Target, the probable tautomerase YusQ from Bacillus subtilis: PFVQIHLRSGRSEVWLQKLSRTIHQSMIEEINVPEDDYFQVIRQYEKSEFFYDPFYLQVERTDELIYIHFTLKQSRTTEQKKALYRSIASRIHSELGVRKEDVFIMLAGNQDEDWSFGNGRAQMIE

Starting minibinder, 94 residues: GLERIEAQFERVRSMMADPGVSLSDTSRAYRDFRTSAFAGIRRYAGDPEAVALLRRLIAEANKLFYEYMDRLLAQEAEDIASGRPPSPAAAESS

Predicted structure:
Amino acid sequence: PFVQIHLRSGRSEVWLQKLSRTIHQSMIEEINVPEDDYFQVIRQYEKSEFFYDPFYLQVERTDELIYIHFTLKQSRTTEQKKALYRSIASRIHSELGVRKEDVFIMLAGNQDEDWSFGNGRAQMIE
Amino acid sequence: GLERIEAQFERVRSMMADPGVSLSDTSRAYRDFRTSAFAGIRRYAGDPEAVALLRRLIAEANKLFYEYMDRLLAQEAEDIASGRPPSPAAAESS
Repeated sequence: PFVQIHLRSGRSEVWLQKLSRTIHQSMIEEINVPEDDYFQVIRQYEKSEFFYDPFYLQVERTDELIYIHFTLKQSRTTEQKKALYRSIASRIHSELGVRKEDVFIMLAGNQDEDWSFGNGRAQMIE
Repeated sequence: GLERIEAQFERVRSMMADPGVSLSDTSRAYRDFRTSAFAGIRRYAGDPEAVALLRRLIAEANKLFYEYMDRLLAQEAEDIASGRPPSPAAAESS
């Protein structure tokens, strides 16, 4: 999987490392991601670059909002995805103090042929 | 082979205990150890005791690194509350 994490600037480096590892741990436990299958980016934003609706679908959001975008092979069940969402929100809350309402997750499924891990090769279908 | 990976583990453990070692250096050493250990699991796949050792080292390293990160976060919170300057590890993390 590939994880894109978007949040407002202002967190320390150790806080960001903990965030990254916390998300990865949930992926290991809930959707059977191998420990060394670890590909993430974190992008930090100023206020003028970071937008959200404060109440859409009756969820109250603040500037502490974290967008987490997963790209992963379309092979997980709805139950696995729901468990992943719960685990990530719970861990980020307990370990980093972010409200569960400020944990925003979206998944995009793809296929084995949609990955090149380097060298211009499609390692998953070779 | 395995002895080199075990030495890497011990070096990472030592770095996490040393307040003079930066988060950046410790994180790099931790990542390097994990890379070596996972490669070792593949290299020694026919040796169940070697694989078991490597998995135990990975699990212990993960636990220690998470505890290390929690210590740094706690120190950051304490420094803010008291107005004390950040420690060398925390200062390099900002």

The site comprised a helical face of YusQ bearing Glu13, Val14, Trp15, Gln17, Lys18 and Arg21, together with the loop residues Ser12, Glu35 and Asp36. The binder engaged it mainly through helices 2 and 3. All structures and changes in binding described here were computed rather than measured. Each mutant was made from, and compared with, the best design up to that point, termed the parent sequence.

## Mutant 1: Y30F

The Y30F mutation in helix 2 impaired predicted binding and was not retained. Binder Tyr30 had made only glancing contact with target Arg21, yet without its hydroxyl the binder could not be placed reliably on the target. So marginal a contact did not explain the loss.

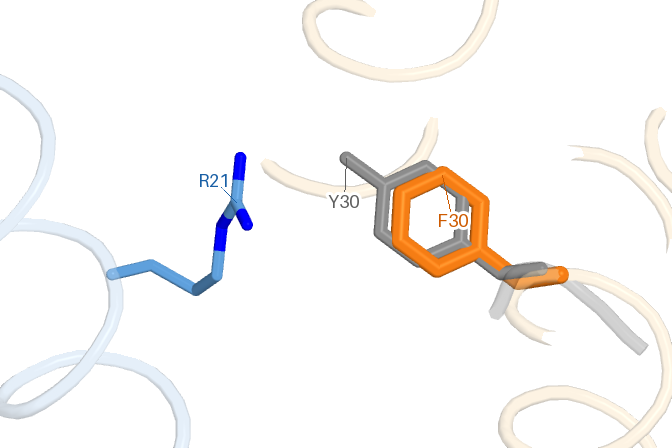
Y30F beside target Arg21, with the old side chain in gray, the new one in orange and the target residue in blue. Each close-up shows one of several predicted models, with close polar atoms joined by dashes; the description keeps to bonds found in a majority of the models.

## Mutant 2: D70Y

The binder with D70Y was expected to bind less avidly than the parent sequence. Asp70, in binder helix 3, had formed a salt bridge with target Lys18, which a neutral tyrosine cannot reproduce. Loss of this charge pair was a plausible cause, although the mutant gave no dependable model of the complex. Asp70 was kept.

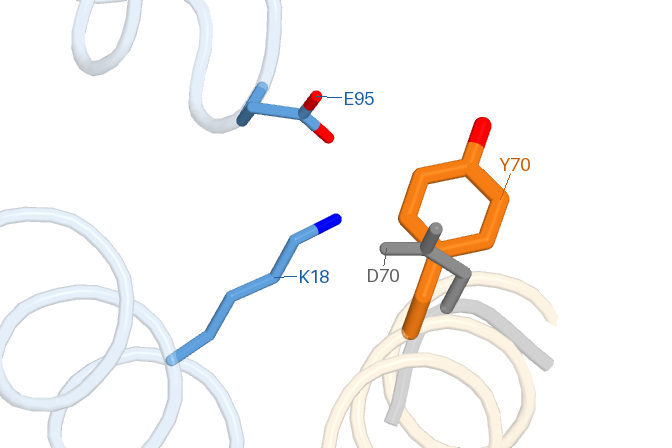
D70Y with target Lys18 and Glu95.

## Mutant 3: L23F and E76Q

With L23F and E76Q in place, the binder far outperformed the parent sequence in the predictions, and both mutations were carried forward. In helix 2, Phe23 lay against target Glu13, Val14 and Gln17, as leucine had. In helix 3, Gln76 preserved the hydrogen bond from Glu76 to target Ser12. Binder Phe65 also gained contact with target Gln17.

The larger ring may have covered its patch more fully, while the amide removed a negative charge in the vicinity of target Glu13. Neither mutation was tested alone, so the gain could not be apportioned.

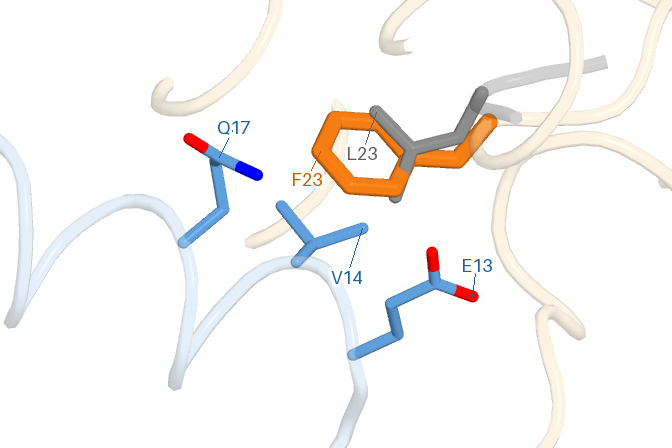
L23F with target Glu13, Val14 and Gln17.

## Mutant 4: F23V

Introduced into the new parent sequence, F23V greatly loosened predicted binding and was discarded. Binder Phe23 had spanned target Glu13, Val14 and Gln17, whereas no reliable binding mode emerged with valine. A short, β-branched side chain probably could not reach across this surface.

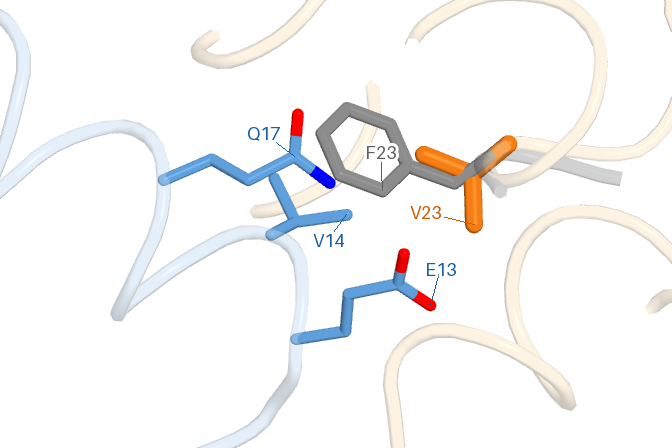
F23V with target Glu13, Val14 and Gln17.

## Mutant 5: M69W

For M69W, computed affinity was essentially maintained. Met69, in binder helix 3, had rested against target Val14, Gln17 and Lys18. Tryptophan kept these contacts, reached Arg21 and hydrogen-bonded to Gln17. However, binder Phe65 lost contact with target Gln17, and binder Tyr66 left target Arg21 to form hydrogen bonds with Thr22 and Glu95. Rearrangement around the bulky indole may have offset its gains. The parent sequence was unchanged.

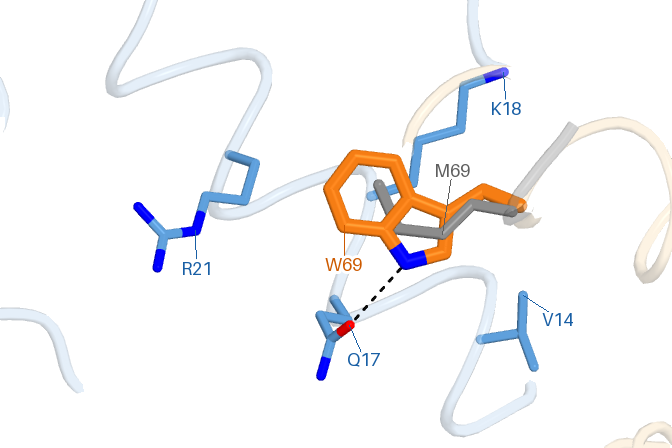
M69W with target Val14, Gln17, Lys18 and Arg21.

## Mutant 6: Y66F

The effect of Y66F on modelled target engagement was a slight improvement, and the mutation was adopted. Tyr66, in binder helix 3, had packed against target Arg21 and hydrogen-bonded to its backbone. Phenylalanine retained only the packing, suggesting that the ring mattered more than the hydroxyl. Elsewhere, binder Leu73 lost contact with target Lys18, and binder Asp70 approached the similarly charged target Glu95. Neither shift explained the small gain.

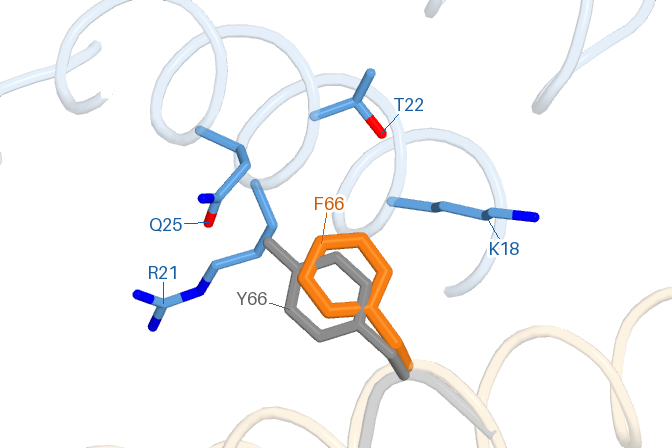
Y66F with target Lys18, Arg21, Thr22 and Gln25.

## Mutant 7: S27H

The S27H mutation in helix 2 weakened predicted binding, so Ser27 was kept. Histidine preserved the serine's hydrogen bond to target Gln17 and added packing against it. Binder Ser24 gained a hydrogen bond to target Glu13, and binder Leu73 regained target Lys18, but binder Glu92 came near the acidic Glu13. That repulsion, or the cost of accommodating a larger side chain, may have outweighed the added contacts.

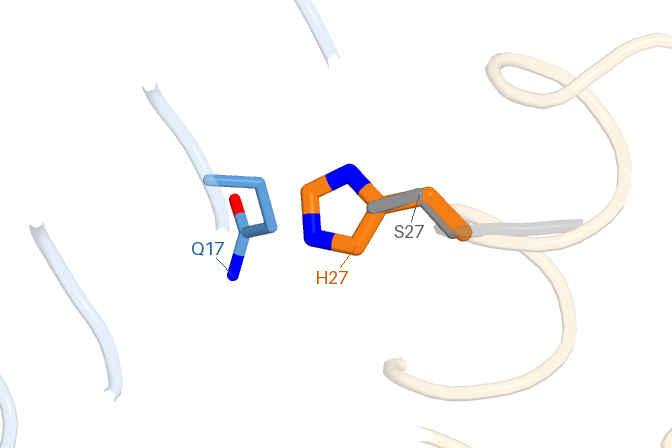
S27H with target Gln17.

## Mutant 8: R34D

The binder with R34D was expected to bind about as avidly as the parent sequence, which was retained. Arg34, in binder helix 2, had engaged target Glu35 through a salt bridge, packing and a backbone hydrogen bond, while lying near the positive target Arg21. Aspartate lost these interactions and placed a negative charge beside Glu35, which also lost its hydrogen bond to binder Asn62. Relief of repulsion from Arg21 might have compensated, but binder Arg31 now approached that residue, leaving the neutral outcome largely unexplained.

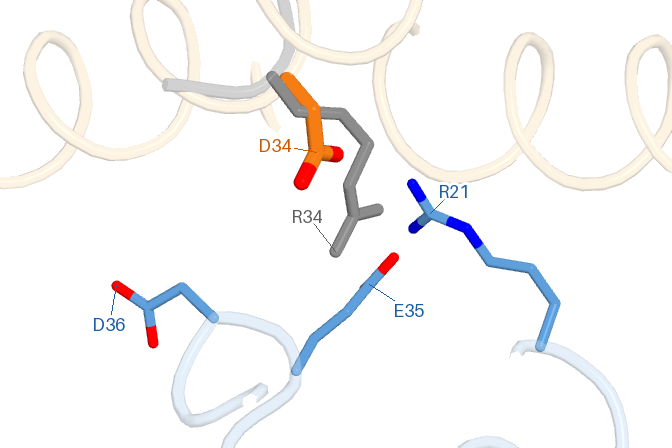
R34D with target Arg21, Glu35 and Asp36.

## Mutant 9: M69Y

With M69Y in place, the binder surpassed the parent sequence in predicted binding and replaced it. Tyrosine kept methionine's contacts with target Val14, Gln17 and Lys18, extended to Arg21 and hydrogen-bonded to Gln17, while binder Phe65 lost its contact there. A ring with a polar tip plausibly suited these mostly long, polar-ended side chains. Tryptophan had made the same contacts without benefit, perhaps because of its greater bulk or because its parent sequence still carried Tyr66.

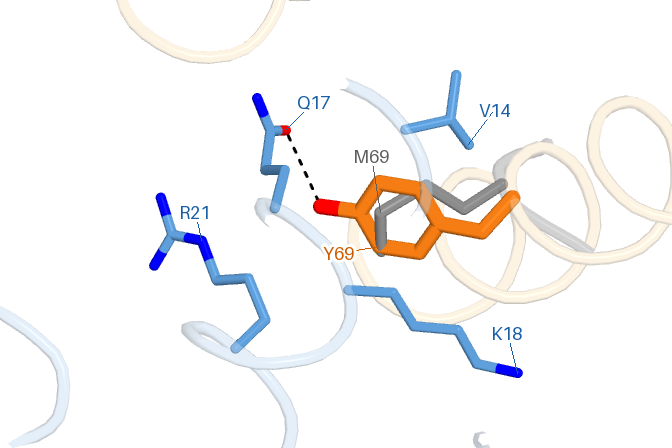
M69Y with target Val14, Gln17, Lys18 and Arg21.

## Mutant 10: S93K

Introduced into the parent sequence, S93K left predicted binding about the same and was not adopted. Ser93, in the binder's C-terminal loop, had no persistent target contact in this background. Lysine lay against target Glu13 without forming a salt bridge, and binder Arg34 gained packing against target Glu35. A contact from a presumably mobile tail may have been worth little.

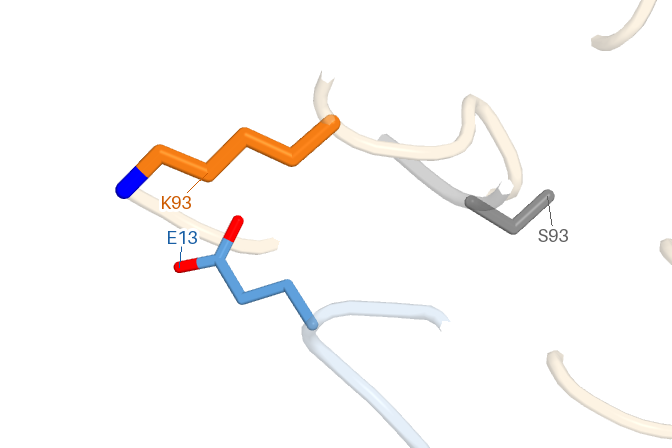
S93K with target Glu13, with the parent binder superimposed on the mutant's pose.

## Mutant 11: F38R

For F38R, computed affinity worsened. Phe38, in binder helix 2, had covered target Glu35 and Asp36. Arginine did likewise and added a salt bridge to Glu35, but the bridge between binder Arg42 and target Asp36 disappeared. New contacts from binder Ser24 and Ser93 to target Glu13 did not compensate. Another arginine between binder Arg34 and Arg42 may have crowded positive charges along the helix. Phe38 was kept.

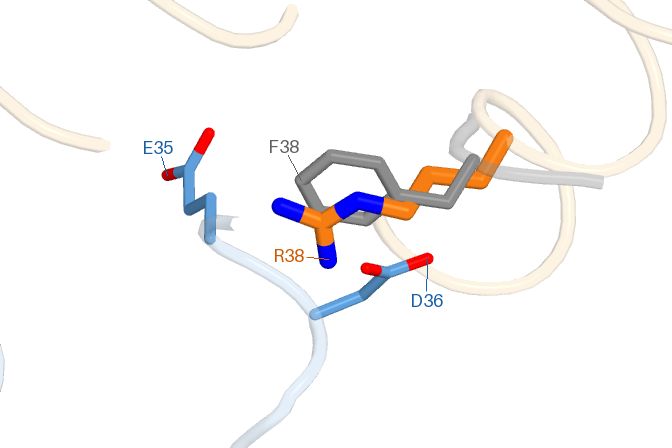
F38R with target Glu35 and Asp36.

## Mutant 12: F23Y and S93Y

The combined effect of F23Y and S93Y on modelled target engagement was a large reduction, and neither was retained. Binder Tyr23 kept phenylalanine's contacts with target Glu13, Val14 and Gln17 and added a hydrogen bond to Gln17. Tyr93, like serine, made no lasting contact.

Elsewhere, binder Arg34 exchanged its salt bridge with target Glu35 for a backbone hydrogen bond. Binder Phe66 and Tyr69 lost contact with target Lys18 and Val14, respectively, while binder Leu73 and Pro88 gained target Lys18 and Gly10. The hydroxyl at position 23 may have shifted the interface unfavorably, although a contribution from S93Y could not be excluded.

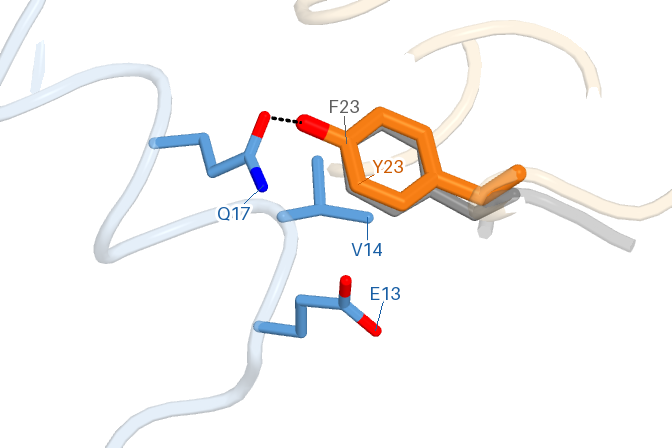
F23Y with target Glu13, Val14 and Gln17.

## Mutant 13: S27T

The S27T mutation slightly impaired predicted binding and was set aside. Binder Ser27 had hydrogen-bonded to target Gln17, which threonine only grazed. Binder Arg34 and Glu92 gained hydrogen bonds to the target backbone at Glu35 and Glu13, and binder Phe66 reached target Thr22, without net benefit. Together with S27H, this suggested limited room beside Gln17.

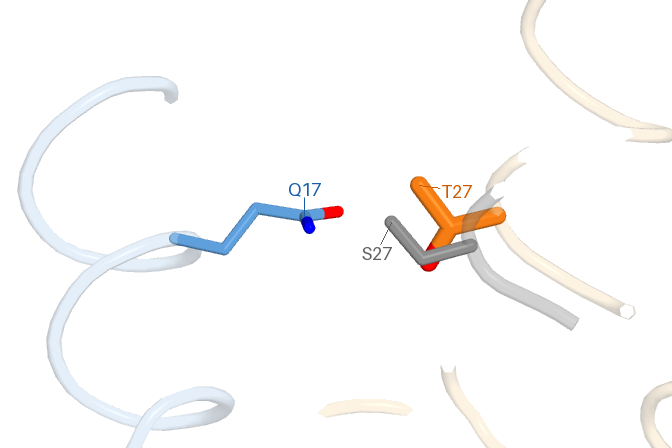
S27T with target Gln17.

## Mutant 14: S24H and Y69G

The binder with S24H and Y69G was expected to bind far less avidly than the parent sequence, which was kept. The mutant could not be positioned with confidence. Binder Ser24 had only brushed target Glu13, whereas Tyr69 had covered target Val14, Gln17, Lys18 and Arg21. Replacing that ring with glycine, which also tends to destabilize helices, was the likelier cause, but the mutations were not separated.

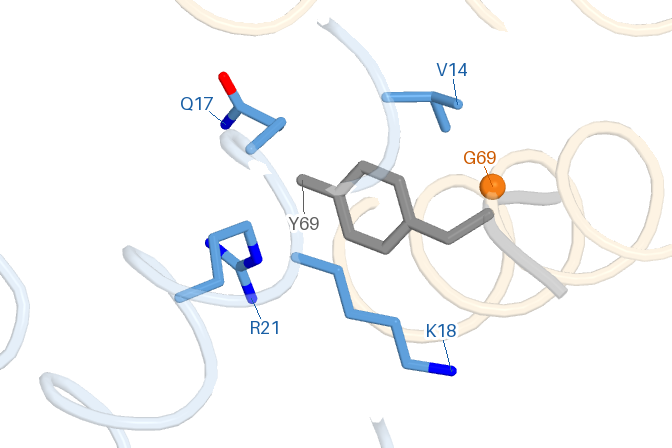
Y69G with target Val14, Gln17, Lys18 and Arg21.

## Mutant 15: Y69F and P88S

With Y69F and P88S in place, the binder underperformed the parent sequence in the predictions, and neither was carried forward. Binder Phe69 still met target Gln17, Lys18 and Arg21, but lacked tyrosine's hydrogen bond to Gln17 and its contact with Val14. Binder Arg34 gained a backbone hydrogen bond to target Glu35, and binder Phe66 reached target Thr22. Loop position 88 held no stable target contact as proline or serine. The missing hydroxyl was therefore a plausible cause, although altered loop flexibility could have contributed.

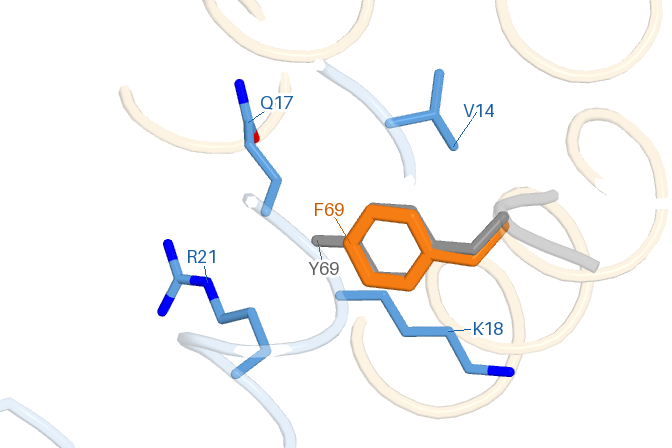
Y69F with target Val14, Gln17, Lys18 and Arg21.

## Final design and site preferences

Mutant 9, carrying L23F, Y66F, M69Y and E76Q, ranked highest and was predicted to bind far better than the starting design, with a confidently modelled interface.

Final sequence: GLERIEAQFERVRSMMADPGVSFSDTSRAYRDFRTSAFAGIRRYAGDPEAVALLRRLIAEANKLFFEYYDRLLAQQAEDIASGRPPSPAAAESS

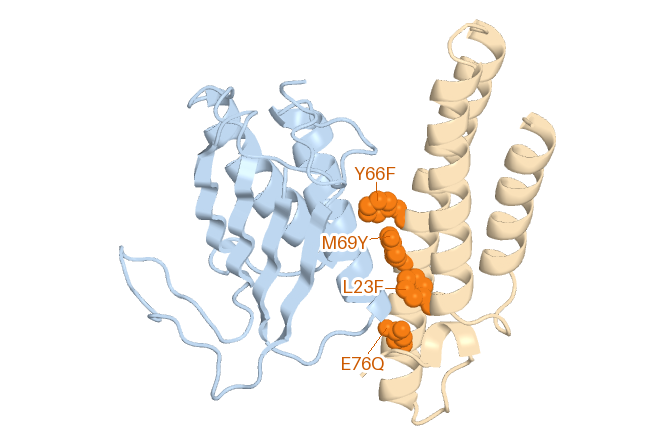
The final complex, with the target in pale blue, the binder in pale orange and side chains that differ from the start as orange spheres.

The predictions favored aromatic coverage of the target helix: phenylalanine at binder position 23 over Glu13, Val14 and Gln17, tyrosine at 69 spanning Val14 to Arg21 and hydrogen-bonding to Gln17, and, by a slight margin, phenylalanine at 66 against Lys18 and Arg21. Around these rings, they favored a small serine at 27 for target Gln17 and aspartate at 70 for target Lys18. Binder Gln76, assessed only alongside Phe23, bonded to target Ser12, while binder Leu72 and Leu73 covered target Val14. At the target's acidic Glu35 and Asp36 loop, binder Phe38 was preferred to arginine and was accompanied by Arg42 and Asn62, whereas position 34 tolerated charge reversal.

The predictions disfavored valine at binder position 23, larger residues at 27, loss of the Tyr30 hydroxyl and tyrosine at 70. On evidence from double mutants only, they also disfavored tyrosine at 23 and glycine or phenylalanine at 69. Overall, they favored side chains of well-matched size and polarity over those that merely added contacts.